# Nanobody variants against a Listeria VRR-NUC domain-containing protein

Target, a VRR-NUC domain-containing protein from Listeria (possibly one domain of it): MKENDIENYLIREVKKRKGVCLKWVSPGNSGVPDRIVMNQKADFFIELKKPGEEPSPLQKFWIRKLTDLNKLVFVIDSKEGVDVFIRDVFSR

Starting nanobody, numbered sequentially along the chain: QVQLQESGGGLVQPGGSLRLSCAASGYTFRGLSINWVRQAPGEGREWVSGIGLISGVTYYADSVKGRFTIARDNVKNTLYLLMDSLKSDDTAVYYCASSFYASPYRGYYLYWGQGTQVTVSS

Folding the sequences together gives this model.
Amino acid sequence: MKENDIENYLIREVKKRKGVCLKWVSPGNSGVPDRIVMNQKADFFIELKKPGEEPSPLQKFWIRKLTDLNKLVFVIDSKEGVDVFIRDVFSR
Amino acid sequence: QVQLQESGGGLVQPGGSLRLSCAASGYTFRGLSINWVRQAPGEGREWVSGIGLISGVTYYADSVKGRFTIARDNVKNTLYLLMDSLKSDDTAVYYCASSFYASPYRGYYLYWGQGTQVTVSS
């Protein structure tokens, strides 16, 4: 399964639940998470990976930095991972 | 910065029970889920159980289903693992860890505790 397939699935499942899933591009800041998911309760920074692939060192730096600022940051590497995320984030 | 501290380990006979606790110092748990991960001597780490921090949904490794129960006390900001019907195979150091992967049994764990030893021996 390709990363794009996982990303498209995330976009569809978020939209179904009236959420927003926007690409995040930060010129000059390589390794920021790929997408920001938003609902009425919170904003969620999402790093997308191919199945079994870990974040790069630069991506880990941003995950750590954003988490230390009390931001919600998650890594998703499968359609099952999207389902778990959606259930955890949109169940309330 | 969040620190996790486990307690409740000990020596127990096969068939016995233990309750492990994990407290988050300072603030609250971080990540998508909070998990129990164990490491037996000479082995790699093994995910045991987890609970979603937003949804409260619980997850268990097949090796512990029906024997272990994970629970969270939101007032005390404490995670528990109730272990029943303990076997020698359950002997390990048990860690409390925050997962940032959506799948709790695969994970990048950013915050770890120091671990608590569980020994199951006759």
């Amino acid at each position: 399964m390709k990363e794009n397939d996982i990303e498209n699935y995330l976009i569809r499942e978020v939209k179904k639940r009236k959420g927003v899933c926007l690409k995040w591009v930060s010129p000059g800041n390589s390794g920021v998470p790929d997408r920001i998911v938003m609902n009425q309760k919170a904003d969620f920074f999402i790093e997308l990976k191919k199945p079994g692939e870990e974040p790069s060192p630069l991506q880990k730096f941003w995950i750590r930095k954003l988490t230390d600022l009390n931001k919600l940051v998650f890594v998703i590497d499968s359609k099952e991972g999207v389902d778990v995320f959606i259930r955890d984030v949109f169940s309330r | 910065q969040v620190q996790l501290q486990e307690s409740g380990g000990g020596l127990v006979q096969p068939g016995g029970s233990l309750r492990l606790s994990c407290a988050a110092s300072g603030y609250t748990f971080r990540g998508l889920s909070i998990n129990w991960v164990r490491q037996a001597p000479g082995e790699g780490r093994e995910w045991v159980s987890g609970i979603g921090l937003i949804s409260g949904v619980t997850y268990y490794a097949d090796s512990v289903k029906g024997r272990f129960t994970i629970a969270r006390d939101n007032v005390k900001n404490t995670l528990y693992l109730l272990m029943d019907s303990l076997k020698s195979d359950d002997t390990a150091v048990y860690y409390c860890a925050s997962s940032f992967y959506a799948s709790p049994y695969r994970g990048y764990y950013l915050y770890w505790g120091q671990g608590t030893q569980v020994t199951v021996s006759s």

All structures here are computed, and each reported effect rests on a prediction of the interface rather than a measurement.

## Trial 1: Y101T

The starting nanobody is the first template. Y101T shortens its CDR3 residue Tyr101, which hydrogen-bonds to the backbone of target Glu53 and rests against Val75 and Asp77. For the binder carrying Y101T, predicted association with the target is on par with the template, which is kept. Threonine retains only the Val75 contact, while binder Tyr108 picks up target Pro55, perhaps offsetting the loss.

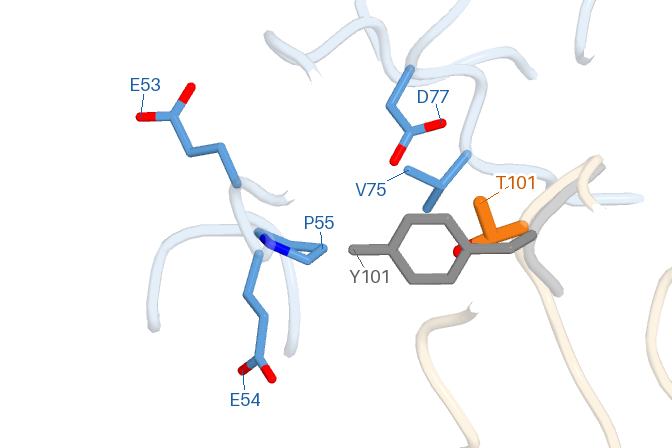
Y101T, with the old side chain gray, the new one orange, and target residues including Glu53, Val75 and Asp77 blue. The close-ups each come from a single predicted structure, whose polar contacts are dashed; a bond that most other predictions lack is treated as absent in the text.

## Trial 2: S55T/Y101S/Y108W

Alongside Tyr101, this trial changes Ser55 in CDR2, which hydrogen-bonds to target Asp88, and Tyr108 in CDR3, which lies against target Lys60 and Ile63. With S55T/Y101S/Y108W, the binder's predicted hold on the target loosens. The variant cannot be placed reliably, so its contacts cannot show which mutation is responsible.

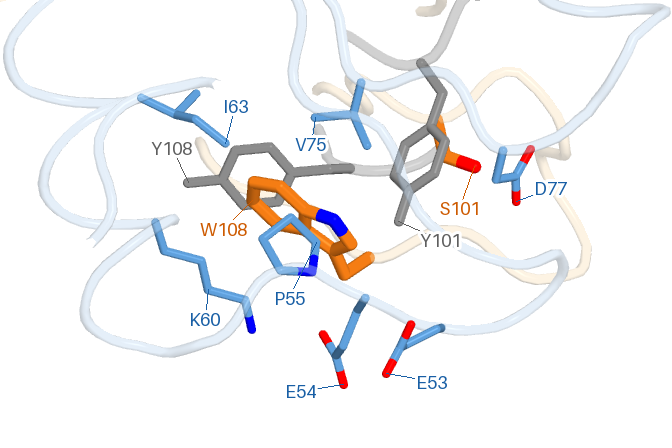
Y108W and Y101S near target Glu53, Lys60, Ile63 and Val75.

## Trial 3: F100N/Y101L/L110D

These mutations replace Phe100, Tyr101 and Leu110 in CDR3. Phe100 touches target Thr67 and pairs backbone to backbone with Val75, while Leu110 meets target Arg64 and Thr67. F100N/Y101L/L110D is predicted to be a setback. No dependable complex emerges. Losing nonpolar cover over the target helix may contribute, but the mutations are not separated.

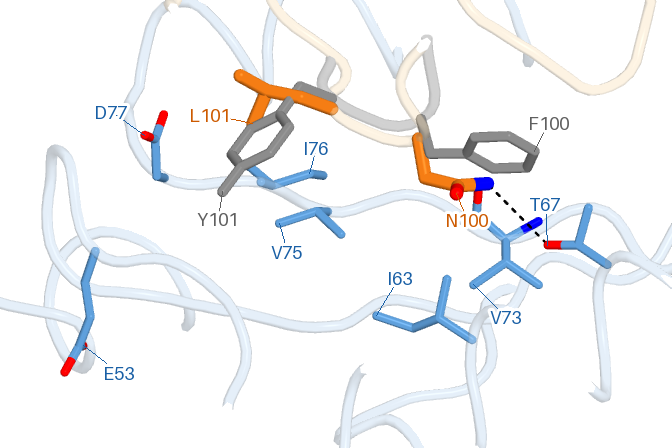
F100N and Y101L beside target Ile63, Thr67, Val75 and Asp77.

## Trial 4: G52T/S55D/R106G

In CDR2, Gly52 has no consistent partner and Ser55 hydrogen-bonds to target Asp88. In CDR3, Arg106 forms a salt bridge with target Asp77. For the binder carrying G52T/S55D/R106G, modelled association is disfavored relative to the template. Its placement is uncertain. Charge is a plausible cause, since the set puts an acid near one target aspartate and takes a positive partner from another.

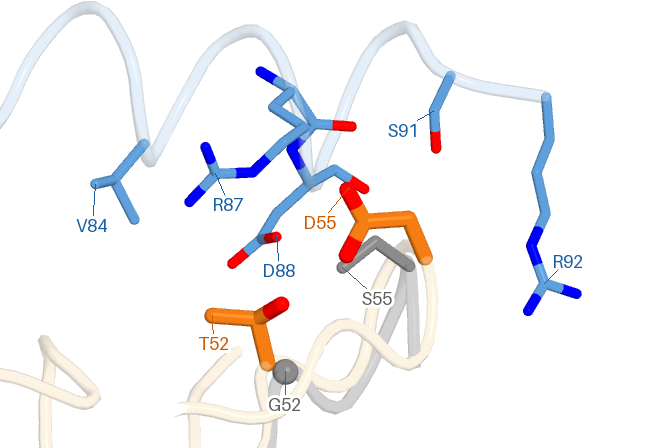
S55D and G52T, overlaid on the template's pose, near target Val84, Arg87 and Asp88.

## Trial 5: A102D

Ala102 in CDR3 shares a backbone hydrogen bond with target Val75 and fits against helix residue Gly81. With A102D, the binder's hold is expected to loosen. The prediction settles on no clear binding mode. Aspartate probably brings too much bulk, along with a charge that is costly to bury, into the space between the target's strand and helix.

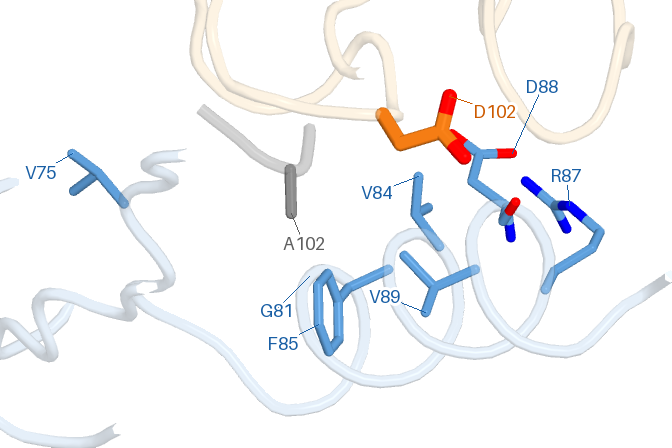
A102D, overlaid on the template's pose, near target Val75, Gly81 and Val84.

## Trial 6: Y111T

Tyr111, at the end of CDR3, leans on target Thr67 and hydrogen-bonds to Asp68. Y111T is likely a setback for predicted binding. The resulting complex is too uncertain to interpret. Threonine keeps a hydroxyl but is presumably too short to reach the target helix as tyrosine does.

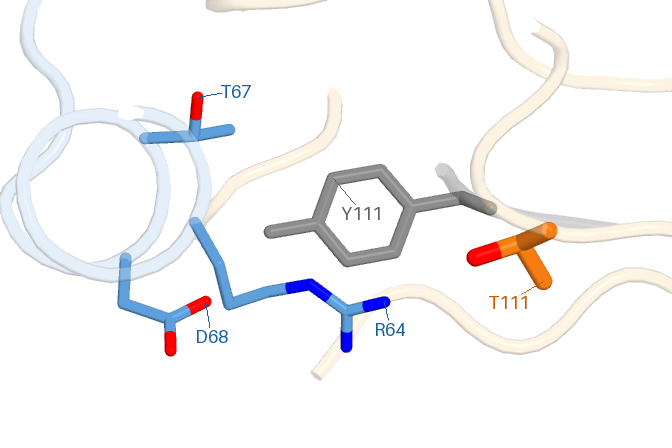
Y111T beside target Arg64, Thr67 and Asp68.

## Trial 7: V57Q/Y59E/Y105R

In CDR2, Val57 grazes target Arg87 and Tyr59 hydrogen-bonds to it. Tyr105 in CDR3 both packs against and hydrogen-bonds to target Glu80. For the binder carrying V57Q/Y59E/Y105R, computed association is about level with the template, which stays in place. Gln57 still grazes Arg87, while Glu59 and Arg105 find no lasting partner despite their complementary charges. The lost tyrosine contacts therefore seem dispensable in this combination.

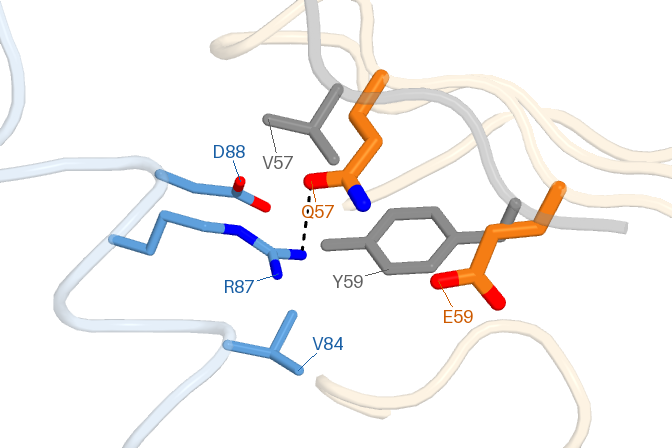
V57Q and Y59E near target Val84, Arg87 and Asp88.

## Trial 8: Y108D

Binder Tyr108 lays its ring against target Lys60 and Ile63. With Y108D, the predicted hold is essentially unchanged, and the template is kept. Asp108 sits near the like charge of target Glu54. Binder Arg30, Leu32 and Phe100 lose contact with target Asn70, Phe74 and Thr67 respectively, while Phe100 gains packing against Val75. These mostly unfavorable shifts do not explain the neutral result.

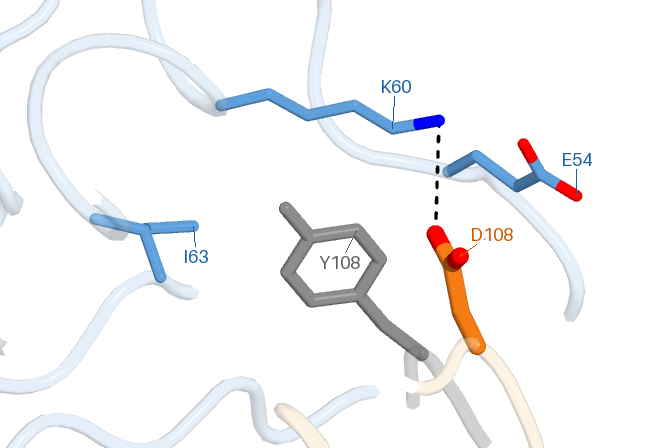
Y108D beside target Glu54, Lys60 and Ile63.

## Trial 9: A102Y

A large aromatic ring replaces the methyl group of binder Ala102, which nestles against target Gly81. A102Y is predicted to be a setback. No trustworthy arrangement of the two proteins is found. Since a charged and an aromatic replacement both fare worse than alanine, limited room is the simplest inference.

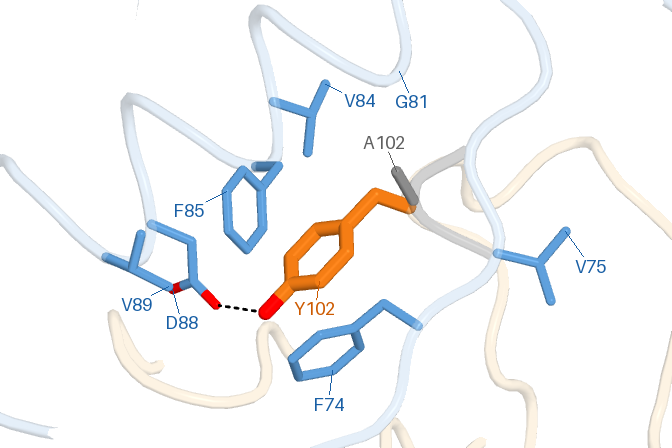
A102Y among target Phe74, Val75, Gly81 and Phe85.

## Trial 10: L32P

Leu32 in CDR1 contacts Phe74 on a target strand. For the binder carrying L32P, predicted association is favored over the template, and this variant becomes the new template. Proline keeps the Phe74 contact. Binder Ile54 now meets target Phe44 and Phe74, and the backbone of binder Ser55 hydrogen-bonds to target Asp88. A more compact residue at position 32 may let CDR2 settle closer.

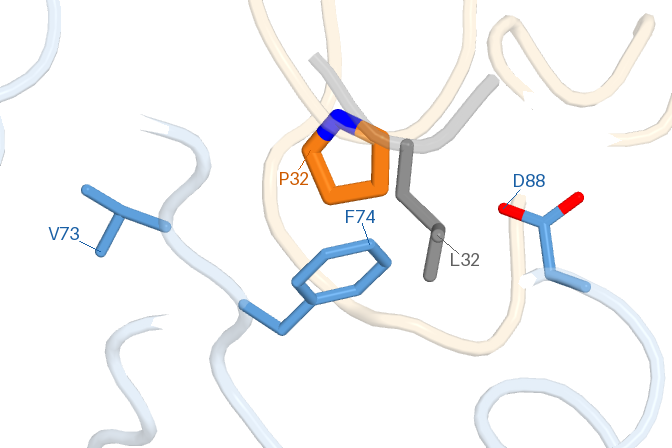
L32P near target Val73, Phe74 and Asp88.

## Trial 11: L110D

In the new template, binder Leu110 rests against target Arg64. With L110D, the modelled hold tightens, and the mutation joins L32P in the template. Asp110 itself makes no persistent contact. Binder Pro104 gains target Val84, and binder Tyr108 trades target Lys60 for Glu54. Binder Ala102 leaves target Gly81, and Tyr105 loses its hydrogen bond to target Glu80. Longer-range attraction to Arg64 or a shift in CDR3 could be responsible, but no salt bridge appears.

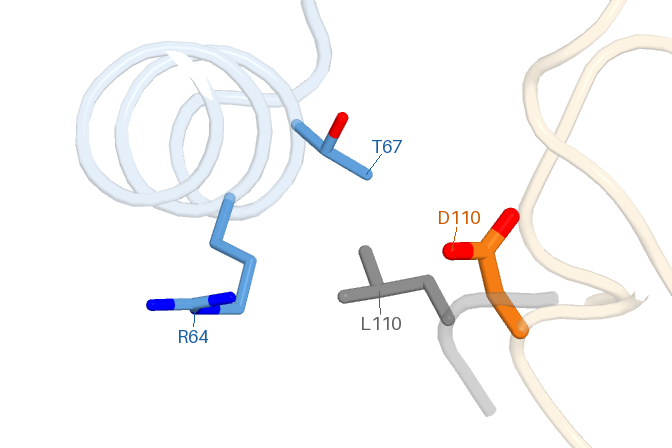
L110D beside target Arg64 and Thr67.

## Trial 12: P104K

Pro104 in CDR3 now sits against target Val84. P104K is likely a large setback for predicted binding. Lysine only brushes Glu80 and Val84, and binder Tyr105 and Tyr108 lose their packing against target Glu80 and Glu54 respectively. Proline probably supplies both a nonpolar contact and a loop shape that flexible lysine cannot maintain.

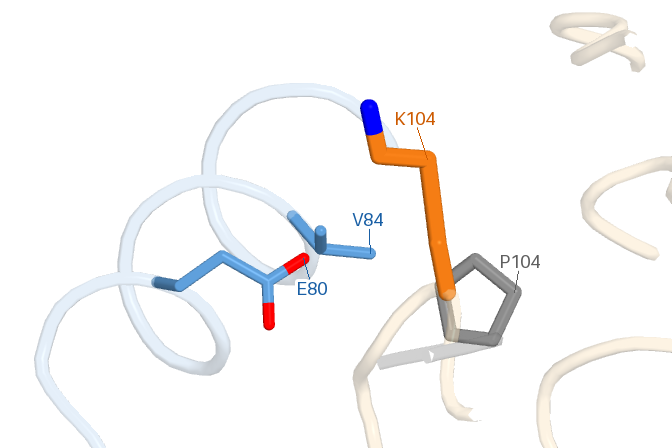
P104K near target Glu80 and Val84.

## Trial 13: Y59D/F100M/R106Y

Binder Tyr59 hydrogen-bonds to target Arg87, and Phe100 covers target Ile63 and Thr67. Binder Arg106 bridges to target Asp77 and also hydrogen-bonds to the backbone of target Gly52. For the binder carrying Y59D/F100M/R106Y, predicted association is strongly disfavored relative to the template. There is no reliable model of the contacts. Losing the Phe100 ring and the salt bridge together may be costly, though no single mutation can be blamed.

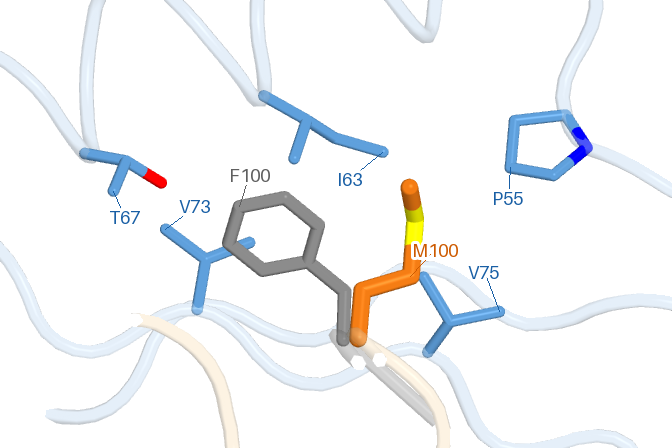
F100M among target Ile63, Thr67, Val73 and Val75.

## Trial 14: F100L

This mutation alone removes the binder ring that covers target Ile63 and Thr67. With F100L, the computed hold loosens sharply. Leucine keeps Ile63 and the backbone bond to target Val75 but loses Thr67, as does binder Arg30. Hydrophobicity alone seems insufficient here, and the broad ring may be needed to span both helix residues.

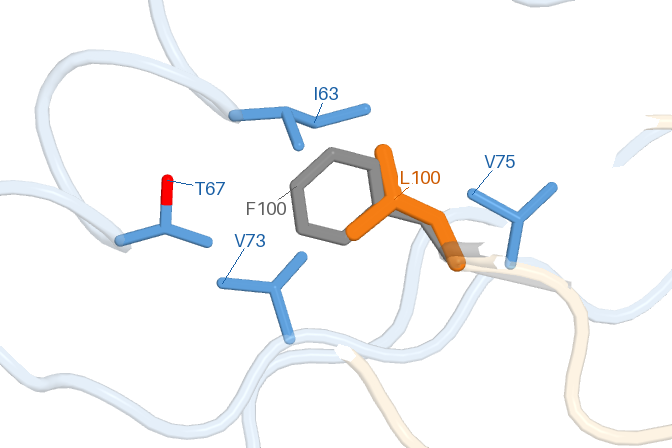
F100L with target Ile63, Thr67, Val73 and Val75.

## Trial 15: Y59D/Y101P/S103R

Binder Tyr59 and Ser103 hydrogen-bond to target Arg87 and Glu80 respectively, and binder Tyr101 engages target Glu53, Val75 and Asp77. Y59D/Y101P/S103R is predicted to be a major setback. The binder takes up no well-defined position. Proline might distort the backbone between binder residues 100 and 102, both of which bond to Val75, but the other mutations may also contribute.

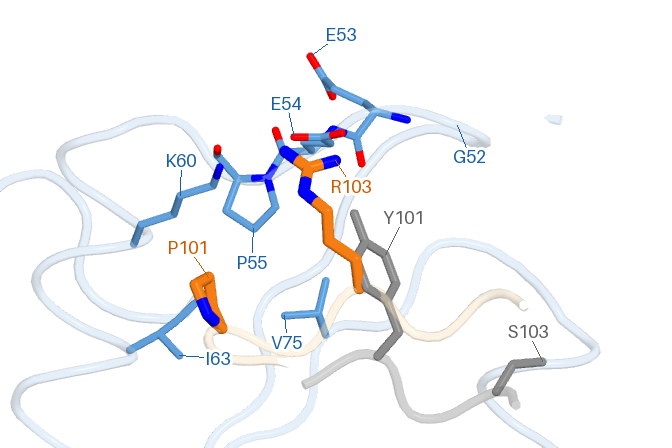
Y101P and S103R, overlaid on the template's pose, with target Glu53, Pro55 and Val75.

## Trial 16: Y101M

Binder Tyr101 lies across target Val75 and Asp77 and hydrogen-bonds to the Glu53 backbone. For the binder carrying Y101M, modelled association is disfavored relative to the template. Methionine preserves the packing but not the hydrogen bond. Binder Ile54, Ser103 and Pro104 lose contacts with target Phe44, Glu80 and Val84, although new ones form at Gly81 and Arg87. Threonine drops the same hydrogen bond without evident cost on the starting template, so the wider rearrangement may matter more.

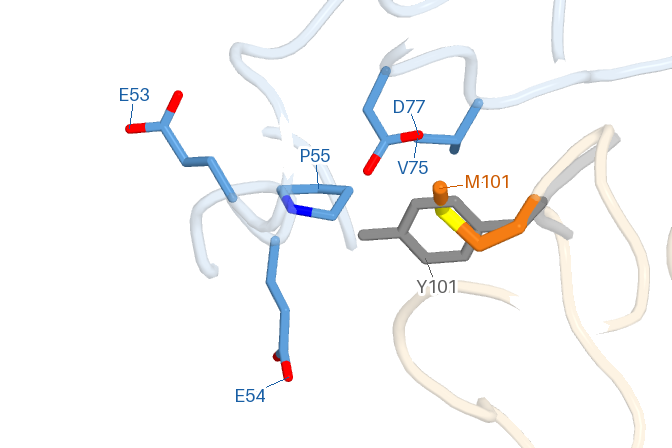
Y101M beside target Glu53, Pro55, Val75 and Asp77.

## Trial 17: P32V/G52R/S103T

Binder Pro32 contacts target Phe74, binder Gly52 only skims target Asp88, and binder Ser103 hydrogen-bonds to target Glu80. With P32V/G52R/S103T, the predicted hold tightens greatly, and all three mutations enter the template.

Val32 keeps Phe74, Arg52 lies along target Val84 and forms a salt bridge with Asp88, and Thr103 gives up the Glu80 bond for light contact. Binder Phe100 gains target Val73, while Ala102 regains target Gly81 and Tyr105 its hydrogen bond to Glu80. Binder Arg30, Ile54 and Ser55 give up some contact. The new salt bridge is an appealing explanation, but no variant isolates it.

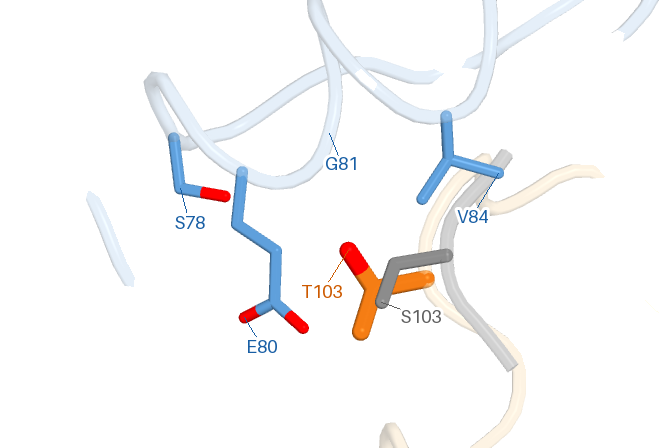
S103T near target Ser78, Glu80, Gly81 and Val84.

## Trial 18: T103Y

Thr103 in CDR3 lightly touches target Ser78, Glu80 and Gly81. T103Y is likely a setback for predicted binding. Tyr103 packs against Glu80, but binder Tyr105 loses both its packing and its hydrogen bond there, suggesting that the rings compete for one site. A restored bond from binder Arg30 to the target Thr67 backbone apparently does not compensate.

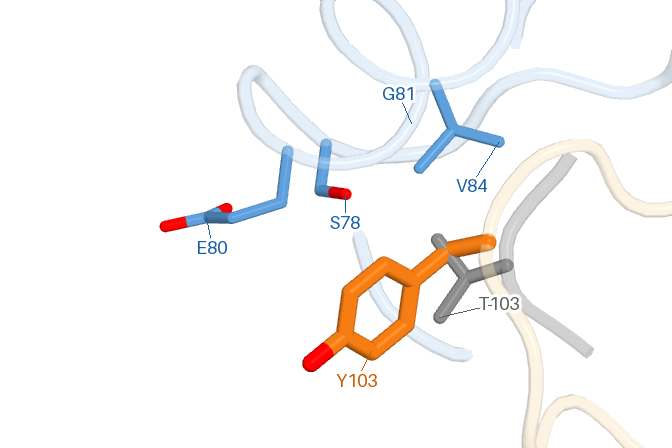
T103Y beside target Ser78, Glu80, Gly81 and Val84.

## What the target wants from a binder

The best design comes from trial 17. It carries L32V/G52R/S103T/L110D relative to the start and is predicted to bind far better, with a confidently modelled interface.

Final sequence: QVQLQESGGGLVQPGGSLRLSCAASGYTFRGVSINWVRQAPGEGREWVSGIRLISGVTYYADSVKGRFTIARDNVKNTLYLLMDSLKSDDTAVYYCASSFYATPYRGYYDYWGQGTQVTVSS

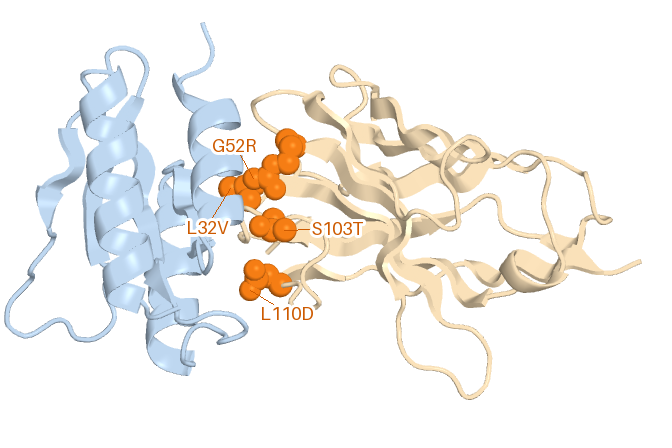
The final complex, with the target pale blue, the binder pale orange and side chains that differ from the start as orange spheres.

The predictions favor a CDR3 that pairs its backbone with target Val75 through positions 100 and 102. Position 100 does best with phenylalanine, spanning target Ile63, Thr67 and Val73, and position 102 with a small alanine against target Gly81. The best design also keeps Tyr101, Pro104, Tyr111 and the Arg106 salt bridge to target Asp77, although that bridge is never tested alone. Aspartate is favored over leucine at 110.

Outside CDR3, the predictions favor a compact nonpolar residue at 32, sharing target Phe74 with binder Ile54. Binder Arg52 and Ser55 engage target Asp88, with the arginine supported only in combination with Val32 and Thr103. Binder positions 57, 59, 105 and 108 appear more forgiving, at least on the starting template.

The predictions argue against bulk or acid at 102, leucine at 100, methionine at 101, tyrosine at 103, lysine at 104 and threonine at 111. Combinations that remove Arg106 also fare poorly.